Side-chain preferences of a minibinder against an XRE family transcriptional regulator

The binder covers a largely nonpolar surface formed by an extended loop and several helices of an XRE family transcriptional regulator from Paracoccaceae. The target sequence may represent one domain of the protein. All structures are computed, and the effect of each substitution is inferred from how a model rates the interface, without any measurement.

Target sequence: MSRANGFDRAGRGRGAASARRVTVAPVITRHAATVFWADLVARRCASREECAVVFAVTFQTACNWFDGFSCPTGDKMLMAMRMWPEEFAE

Starting sequence of the 89-residue binder: SEFEEEEEEEEFSEEEKREMKEILRKMVRKEVRRRGVSERRYRRIERIAEEMLEEVFDQSPEALFGYGFKQIMRRVRRLIEEAAEEEAQ

The two are predicted to dock like this:
Amino acid sequence: MSRANGFDRAGRGRGAASARRVTVAPVITRHAATVFWADLVARRCASREECAVVFAVTFQTACNWFDGFSCPTGDKMLMAMRMWPEEFAE
Amino acid sequence: SEFEEEEEEEEFSEEEKREMKEILRKMVRKEVRRRGVSERRYRRIERIAEEMLEEVFDQSPEALFGYGFKQIMRRVRRLIEEAAEEEAQ
Repeated sequence: MSRANGFDRAGRGRGAASARRVTVAPVITRHAATVFWADLVARRCASREECAVVFAVTFQTACNWFDGFSCPTGDKMLMAMRMWPEEFAE
Repeated sequence: SEFEEEEEEEEFSEEEKREMKEILRKMVRKEVRRRGVSERRYRRIERIAEEMLEEVFDQSPEALFGYGFKQIMRRVRRLIEEAAEEEAQ
């Protein structure tokens, strides 16, 4: 099921008759990402107001995150990864 | 209105990618210390994790990387558990 034109698309160069694809990226859906983020901010921020202050975003943006309507931008994701790395390892 | 939220970015900068790799490495090391896996196995697992992150960078919108990161760590944790079991034999 890997890419049809060989195996080197995924960073593989081996030709052995081995069984498995070596590196398989996780499957990521937008829905799962929004659920994850909503759950994270709800656990780590006491309120939508606190969330807005912590991430320096508007109150409406914080509400959208809590309600699972949007994902954060990459810089906000990195802020969370720096503050709460365990949320991304567990 | 300086707090306007825009749509998620499509790509991370090279600096951001480097930072995410550094964070990943630290998380892998923390998990390895928790389980007590040999250094040789730990370095292999760390390299595999970095390769998965590179693929996520190539395939996913920036805003989804956090969840992808969590899924990478899930797979890393399984690799660490397997390594620890093999060493106990």

The starting binder has an acidic N-terminal loop and three helices. Helix 1 lies against target Leu78, Met81 and Pro85, helix 2 meets target Ala25, Pro26 and Ile28, and helix 3 reaches across target Ala33, Phe36 and Phe88. Each mutant is made from, and compared with, the baseline, meaning the best design up to that point.

1. Changing glutamate 5 to leucine leaves predicted binding about the same. In the binder's N-terminal loop, the glutamate grazes target Thr61 and Thr73, and the leucine grazes only Thr73. A salt bridge appears between binder Glu51 and target Arg20, without evident benefit.

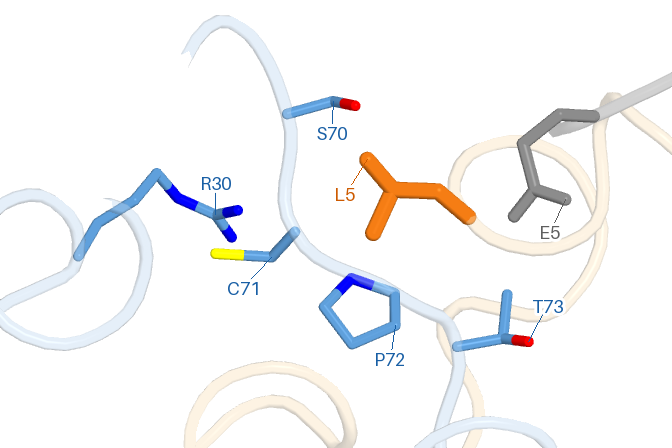
Glutamate 5 to leucine near target Cys71, Pro72 and Thr73, with the old binder laid onto the new pose, the old side chain gray, the new one orange and target residues blue. Dashes in these pictures mark polar contacts in a single prediction; only those that persist from model to model count as bonds in the text.

2. Glycine 66 to tryptophan, in helix 3, gives a predicted loss. The glycine lies in light contact with target Phe36, Met77 and Phe88, whereas the mutant cannot be placed with confidence. A bulky indole ring probably does not fit where the helix approaches the target so closely.

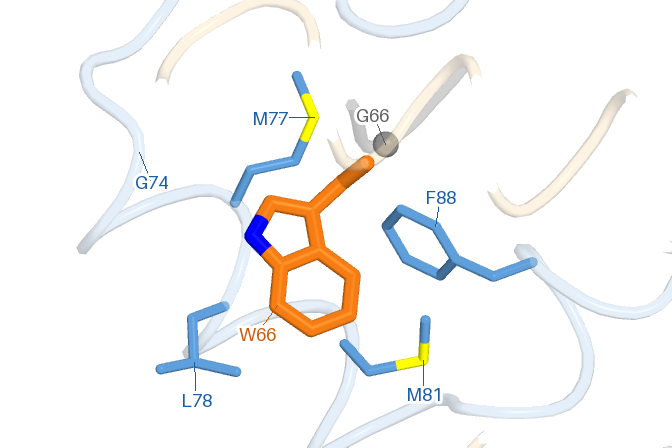
Glycine 66 to tryptophan, with target Met77, Met81 and Phe88.

3. A mutant combining phenylalanine 12 to glycine, glutamate 62 to aspartate and glycine 68 to leucine is predicted to bind more weakly. In the baseline, binder Phe12 and Glu62 both rest on target Gly74, and binder Gly68 brushes target Pro26 and Ile28. No reliable pose emerges for the mutant. Lost packing and new crowding are both plausible, but the substitutions cannot be judged separately.

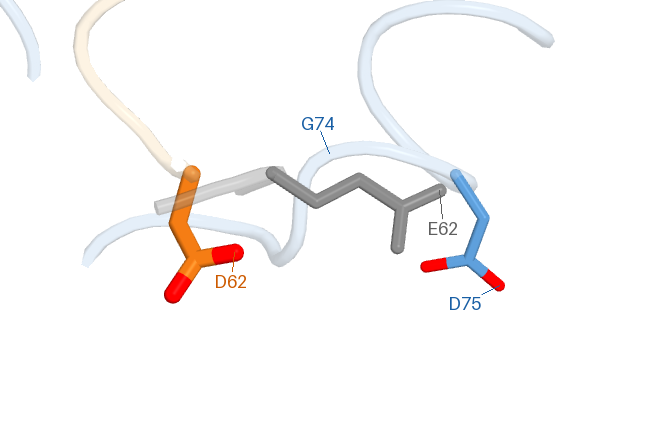
Glutamate 62 to aspartate, with target Gly74 and Asp75.

4. Glutamate 6 to alanine has no clear effect on predicted binding. A glancing contact between this loop residue and target Thr73 becomes a hydrogen bond between backbones. Binder Glu4 gains a backbone hydrogen bond with target Ala56 and a salt bridge with target Lys76, but also approaches the like-charged target Asp75. These changes may offset one another or simply matter little.

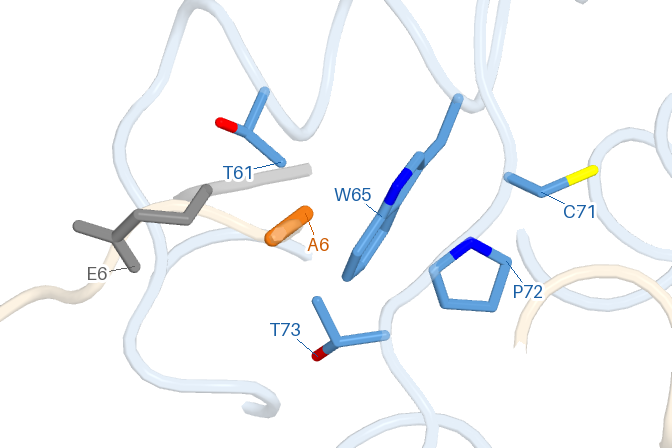
Glutamate 6 to alanine near target Thr61, Pro72 and Thr73, with the old binder laid onto the new pose.

5. A predicted loss follows from phenylalanine 3 to alanine, glycine 68 to leucine and arginine 75 to glutamate together. Binder position 3 has no stable contact in either form. Binder Arg75 packs against target Pro26 and hydrogen-bonds to the backbone of target Val24; glutamate, which cannot donate that bond, keeps neither contact. Binder Leu68 only skims target Val24. The pose shifts, bringing binder Phe65 onto target Met81 while binder Glu55 and Val56 lose their packing on target Ala25, Pro26 and Ile28. A looser hold on this target loop is a likely cause, though no single substitution can be blamed.

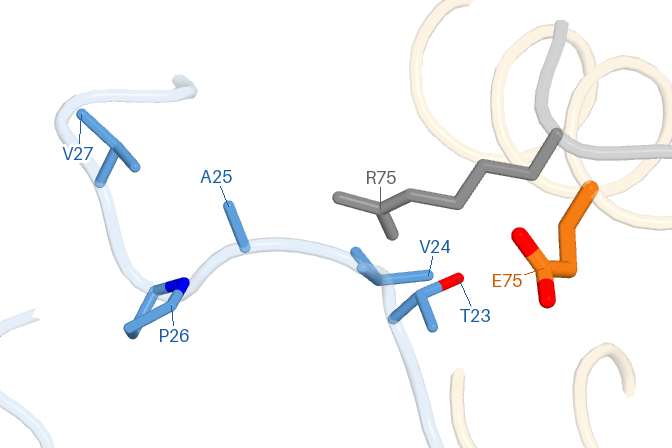
Arginine 75 to glutamate, with target Val24, Ala25 and Pro26.

6. With phenylalanine 3 to asparagine, the prediction is essentially unchanged. Neither the aromatic ring nor the small amide engages the target consistently from this end of the binder.

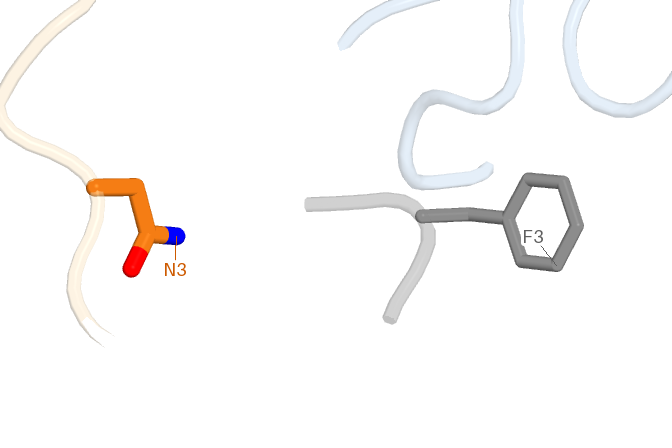
Phenylalanine 3 to asparagine, with the old binder laid onto the new pose and no target residue near enough to draw.

7. Glutamate 5 to valine is also predicted to be neutral. The faint contacts with target Thr61 and Thr73 disappear, which suggests that they contribute little.

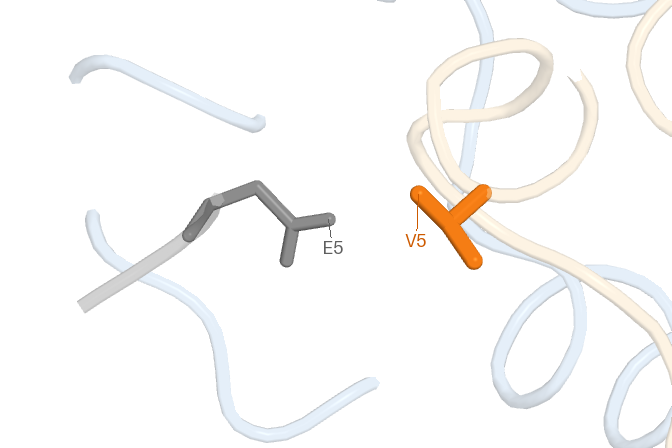
Glutamate 5 to valine, with the old binder laid onto the new pose and no target residue within drawing range.

8. The mutant carrying phenylalanine 3 to tyrosine, glutamine 59 to glutamate and methionine 73 to arginine is predicted to bind far more weakly. Beforehand, binder Phe3 has no lasting contact, binder Gln59 just reaches target Ala25, and binder Met73 packs against target Ala89. Afterward the model finds no dependable arrangement. Placing a charge at a nonpolar contact makes Arg73 a reasonable suspect, but it is not tested alone.

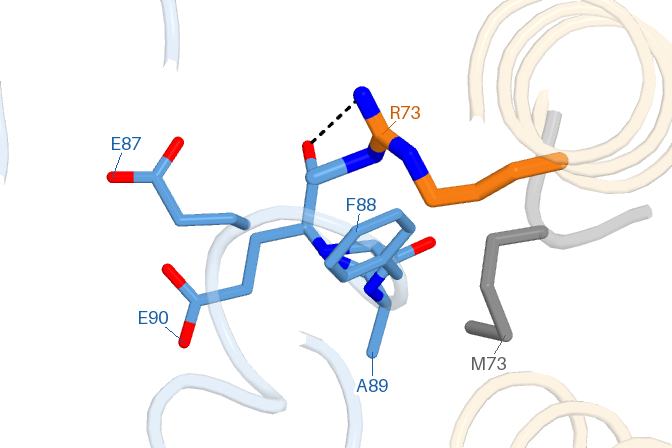
Methionine 73 to arginine, with target Phe88, Ala89 and Glu90.

9. Phenylalanine 12 to leucine yields a predicted gain. Both side chains pack against target Gly74 from the binder's N-terminal loop, and binder Tyr67 now also reaches target Ile28. The smaller hydrophobic residue may let the binder settle more closely. This mutant becomes the baseline.

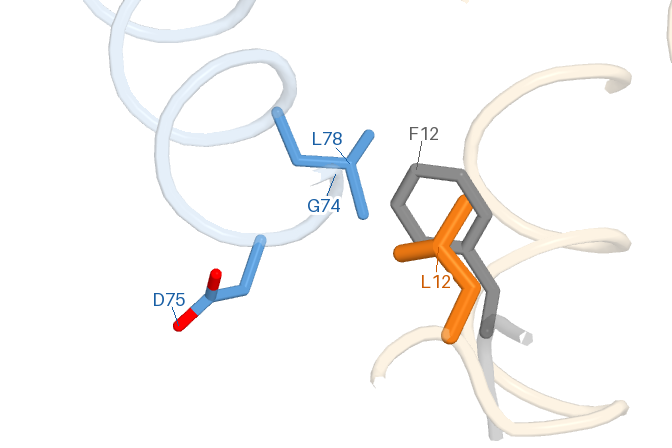
Phenylalanine 12 to leucine, with target Gly74, Asp75 and Leu78.

10. With alanine 63 to glycine, phenylalanine 65 to methionine and glycine 66 to alanine, all in helix 3, the binder is predicted to bind more tightly. Binder position 63 goes from packing on target Cys71 to lightly touching Cys71 and Pro72. Binder Met65 packs against target Met77, where phenylalanine had no consistent partner, and binder Ala66 turns marginal contacts into packing on target Phe36, Trp37 and Met77. As the pose shifts, binder Met20 moves from target Met81 to Met77, binder Glu62 gains target Thr73, and binder Met73 gains target Phe88. Binder Leu12 leaves target Gly74, and binder Met27 leaves target Ala89. Better filling around target Met77 may explain the result, with a methyl group fitting at position 66 where tryptophan apparently does not. The credit belongs to the set, and all three are carried forward.

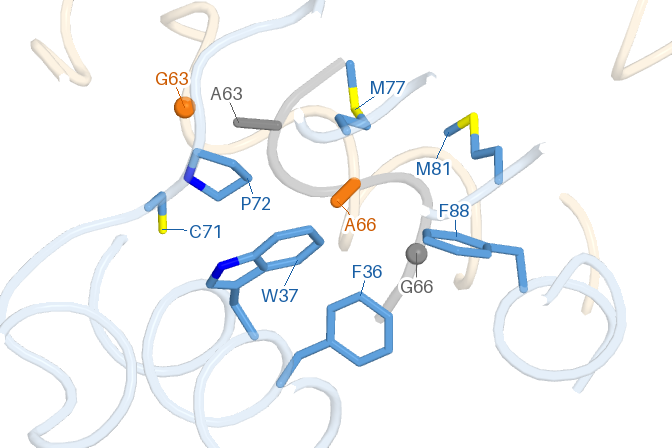
Glycine 66 to alanine and alanine 63 to glycine, with target Phe36, Trp37, Cys71 and Met77.

11. Lysine 26 to glutamate, in helix 1, produces a predicted gain and is retained. Neither residue holds a contact with the target. The pose shifts, so that binder Glu9 packs against target Thr73 and binder Met27 returns to target Ala89. The charge reversal presumably acts indirectly, in a way the contacts do not reveal.

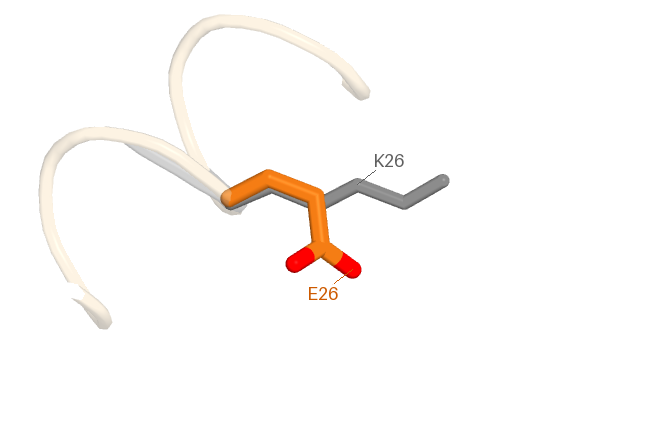
Lysine 26 to glutamate, with no target residue close enough to show.

12. Glutamate 31 to glutamine is predicted to tighten binding and joins the baseline. At this helix 1 position the glutamate has no stable partner, whereas glutamine hydrogen-bonds to the backbone of target Ala89. Binder Glu9 loses target Thr73. The amide can donate a hydrogen bond, and it removes a negative charge that lay near target Glu90 in the starting design; either may help.

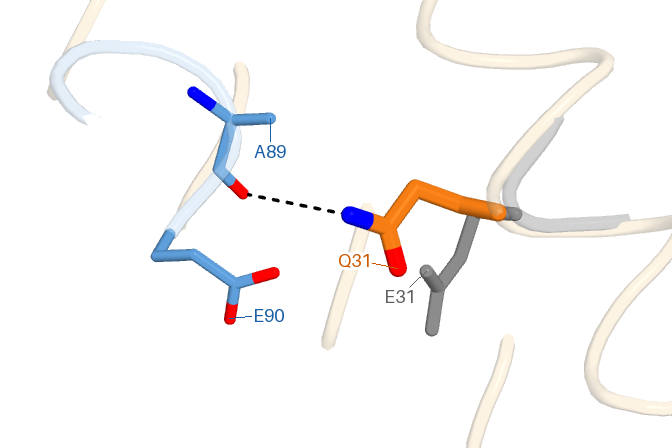
Glutamate 31 to glutamine, with target Ala89 and Glu90.

13. Tyrosine 67 to valine, in helix 3, results in a predicted loss. Valine meets the same target residues, Ile28, Ala32, Ala33 and Phe36, but probably covers them less fully than the ring. Binder Glu62 also loses its packing on target Thr73 and Gly74 and its hydrogen bond to the Gly74 backbone. New contacts from binder Glu4, Met20 and Gln59, to target Lys76, Leu78 and Pro26 respectively, do not compensate.

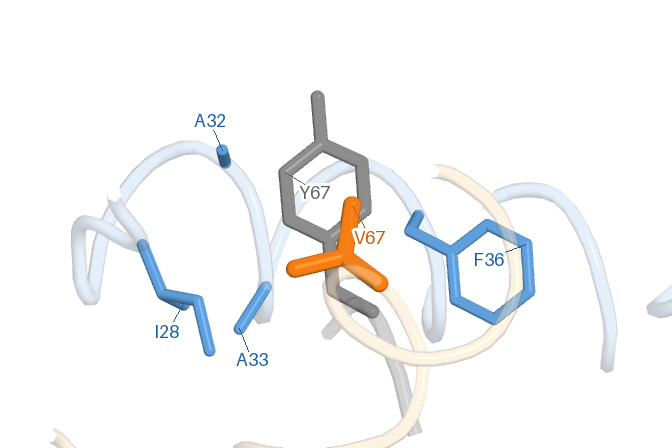
Tyrosine 67 to valine, with target Ile28, Ala32, Ala33 and Phe36.

14. Phenylalanine 3 to alanine, serine 13 to proline and leucine 64 to valine together leave the prediction roughly level, and the baseline stands. The two loop positions stay clear of stable contact. The shorter binder Val64 keeps target Ile28 and Ala33 but gives up Thr29 and Arg30. Hydrogen bonds from binder Glu16 and Gln31 to the backbones of target Asp75 and Ala89 also lapse, so neither appears indispensable.

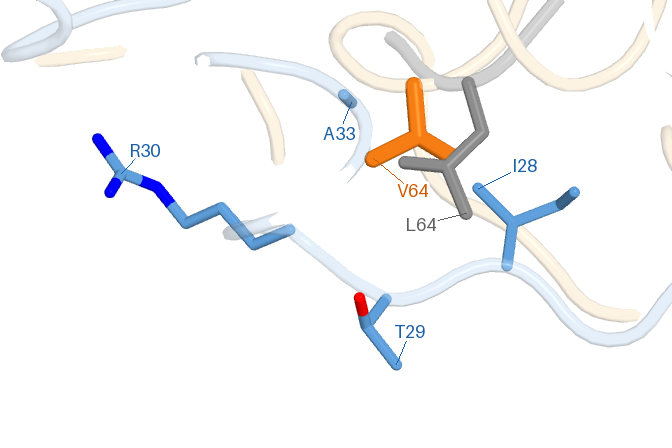
Leucine 64 to valine, with target Ile28, Thr29, Arg30 and Ala33.

15. Glutamate 5 to leucine, now made on the current baseline, again causes no appreciable predicted change. Neither side chain maintains contact with the target, leaving the leucine no evident surface to cover.

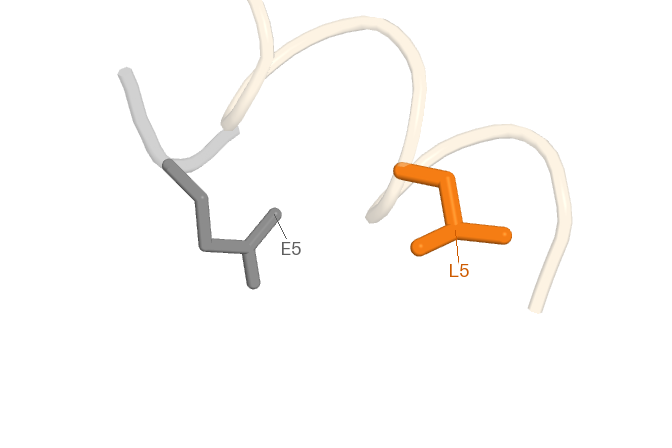
Glutamate 5 to leucine, with the old binder laid onto the new pose and no target residue near enough to appear.

16. Predicted binding holds steady with glutamate 55 to arginine, in helix 2. Both residues pack against target Ala25, probably through their aliphatic portions, so the sign of the charge seems unimportant. Binder Met52 loses its packing on target Ala25, and binder Gln31 its hydrogen bond to target Ala89.

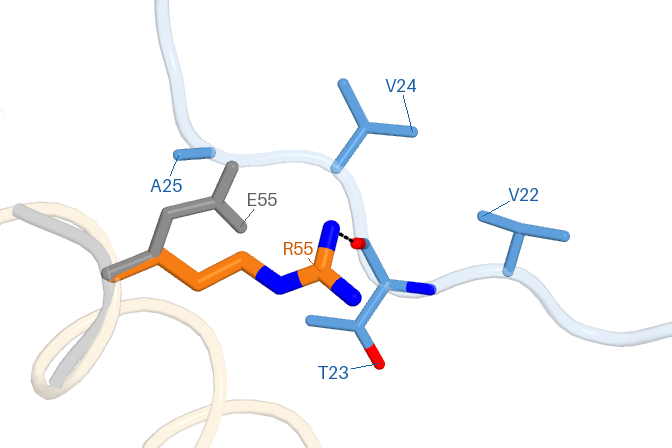
Glutamate 55 to arginine, with target Thr23, Val24 and Ala25.

17. Glutamate 55 to leucine makes little predicted difference and is not adopted. Leucine extends the packing from target Ala25 to Thr23 and Val24, and binder Glu51 packs against and hydrogen-bonds to target Thr23, while binder Met52 leaves target Ala25. Extra contact at this edge of the site seems to add little.

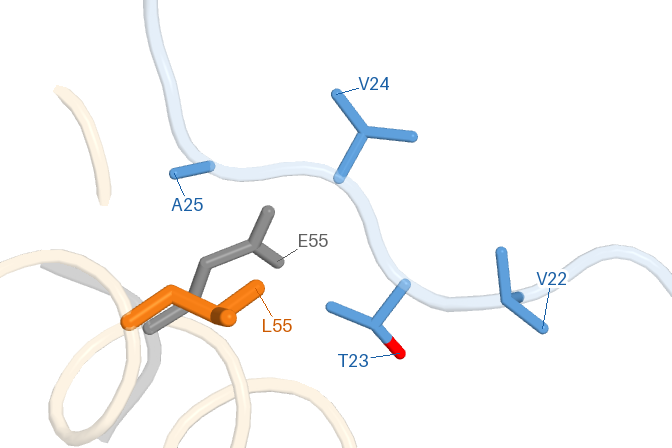
Glutamate 55 to leucine, with target Thr23, Val24 and Ala25.

The best design is mutant 12, which has a confidently modelled interface and a large predicted gain over the start. It carries Leu12, Glu26, Gln31, Gly63, Met65 and Ala66.

Final sequence: SEFEEEEEEEELSEEEKREMKEILREMVRKQVRRRGVSERRYRRIERIAEEMLEEVFDQSPEGLMAYGFKQIMRRVRRLIEEAAEEEAQ

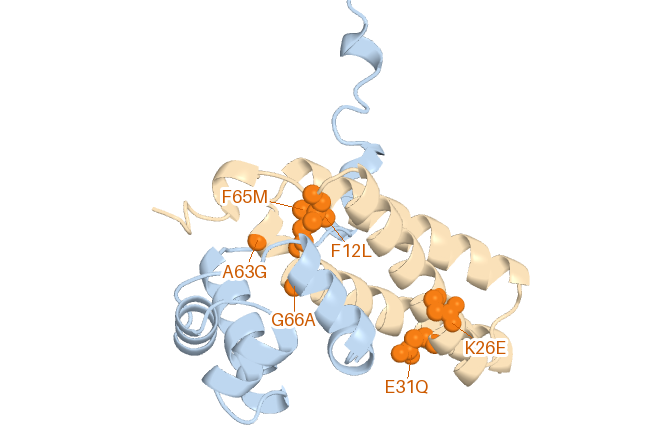
The final complex, with the target pale blue, the binder pale orange and side chains that differ from the start as orange spheres.

The predictions favor a binder whose helix 3 fits closely against the target's nonpolar surface. Binder Ala66 sits against target Phe36, Trp37 and Met77, with flexible Met65 alongside and Gly63 nearby, a combination supported only as a group. At binder position 67, tyrosine is preferred to valine for covering target Ile28, Ala32, Ala33 and Phe36. Binder Phe69, Lys70 and Met73 pack around target Phe88, while binder Val56, Gln71, Ile72 and Arg75 hold target Pro26, although none of these is tested singly. Outside helix 3, the predictions favor binder Leu12, Glu26 and a neutral amide at position 31, near the target's acidic end.

They disfavor tryptophan at binder position 66 and valine at 67 and, less certainly because these come only in combinations, leucine at 68, arginine at 73 and glutamate at 75. Binder positions 3, 5, 6 and 55 tolerate the substitutions tried there alone, but offer no predicted gain.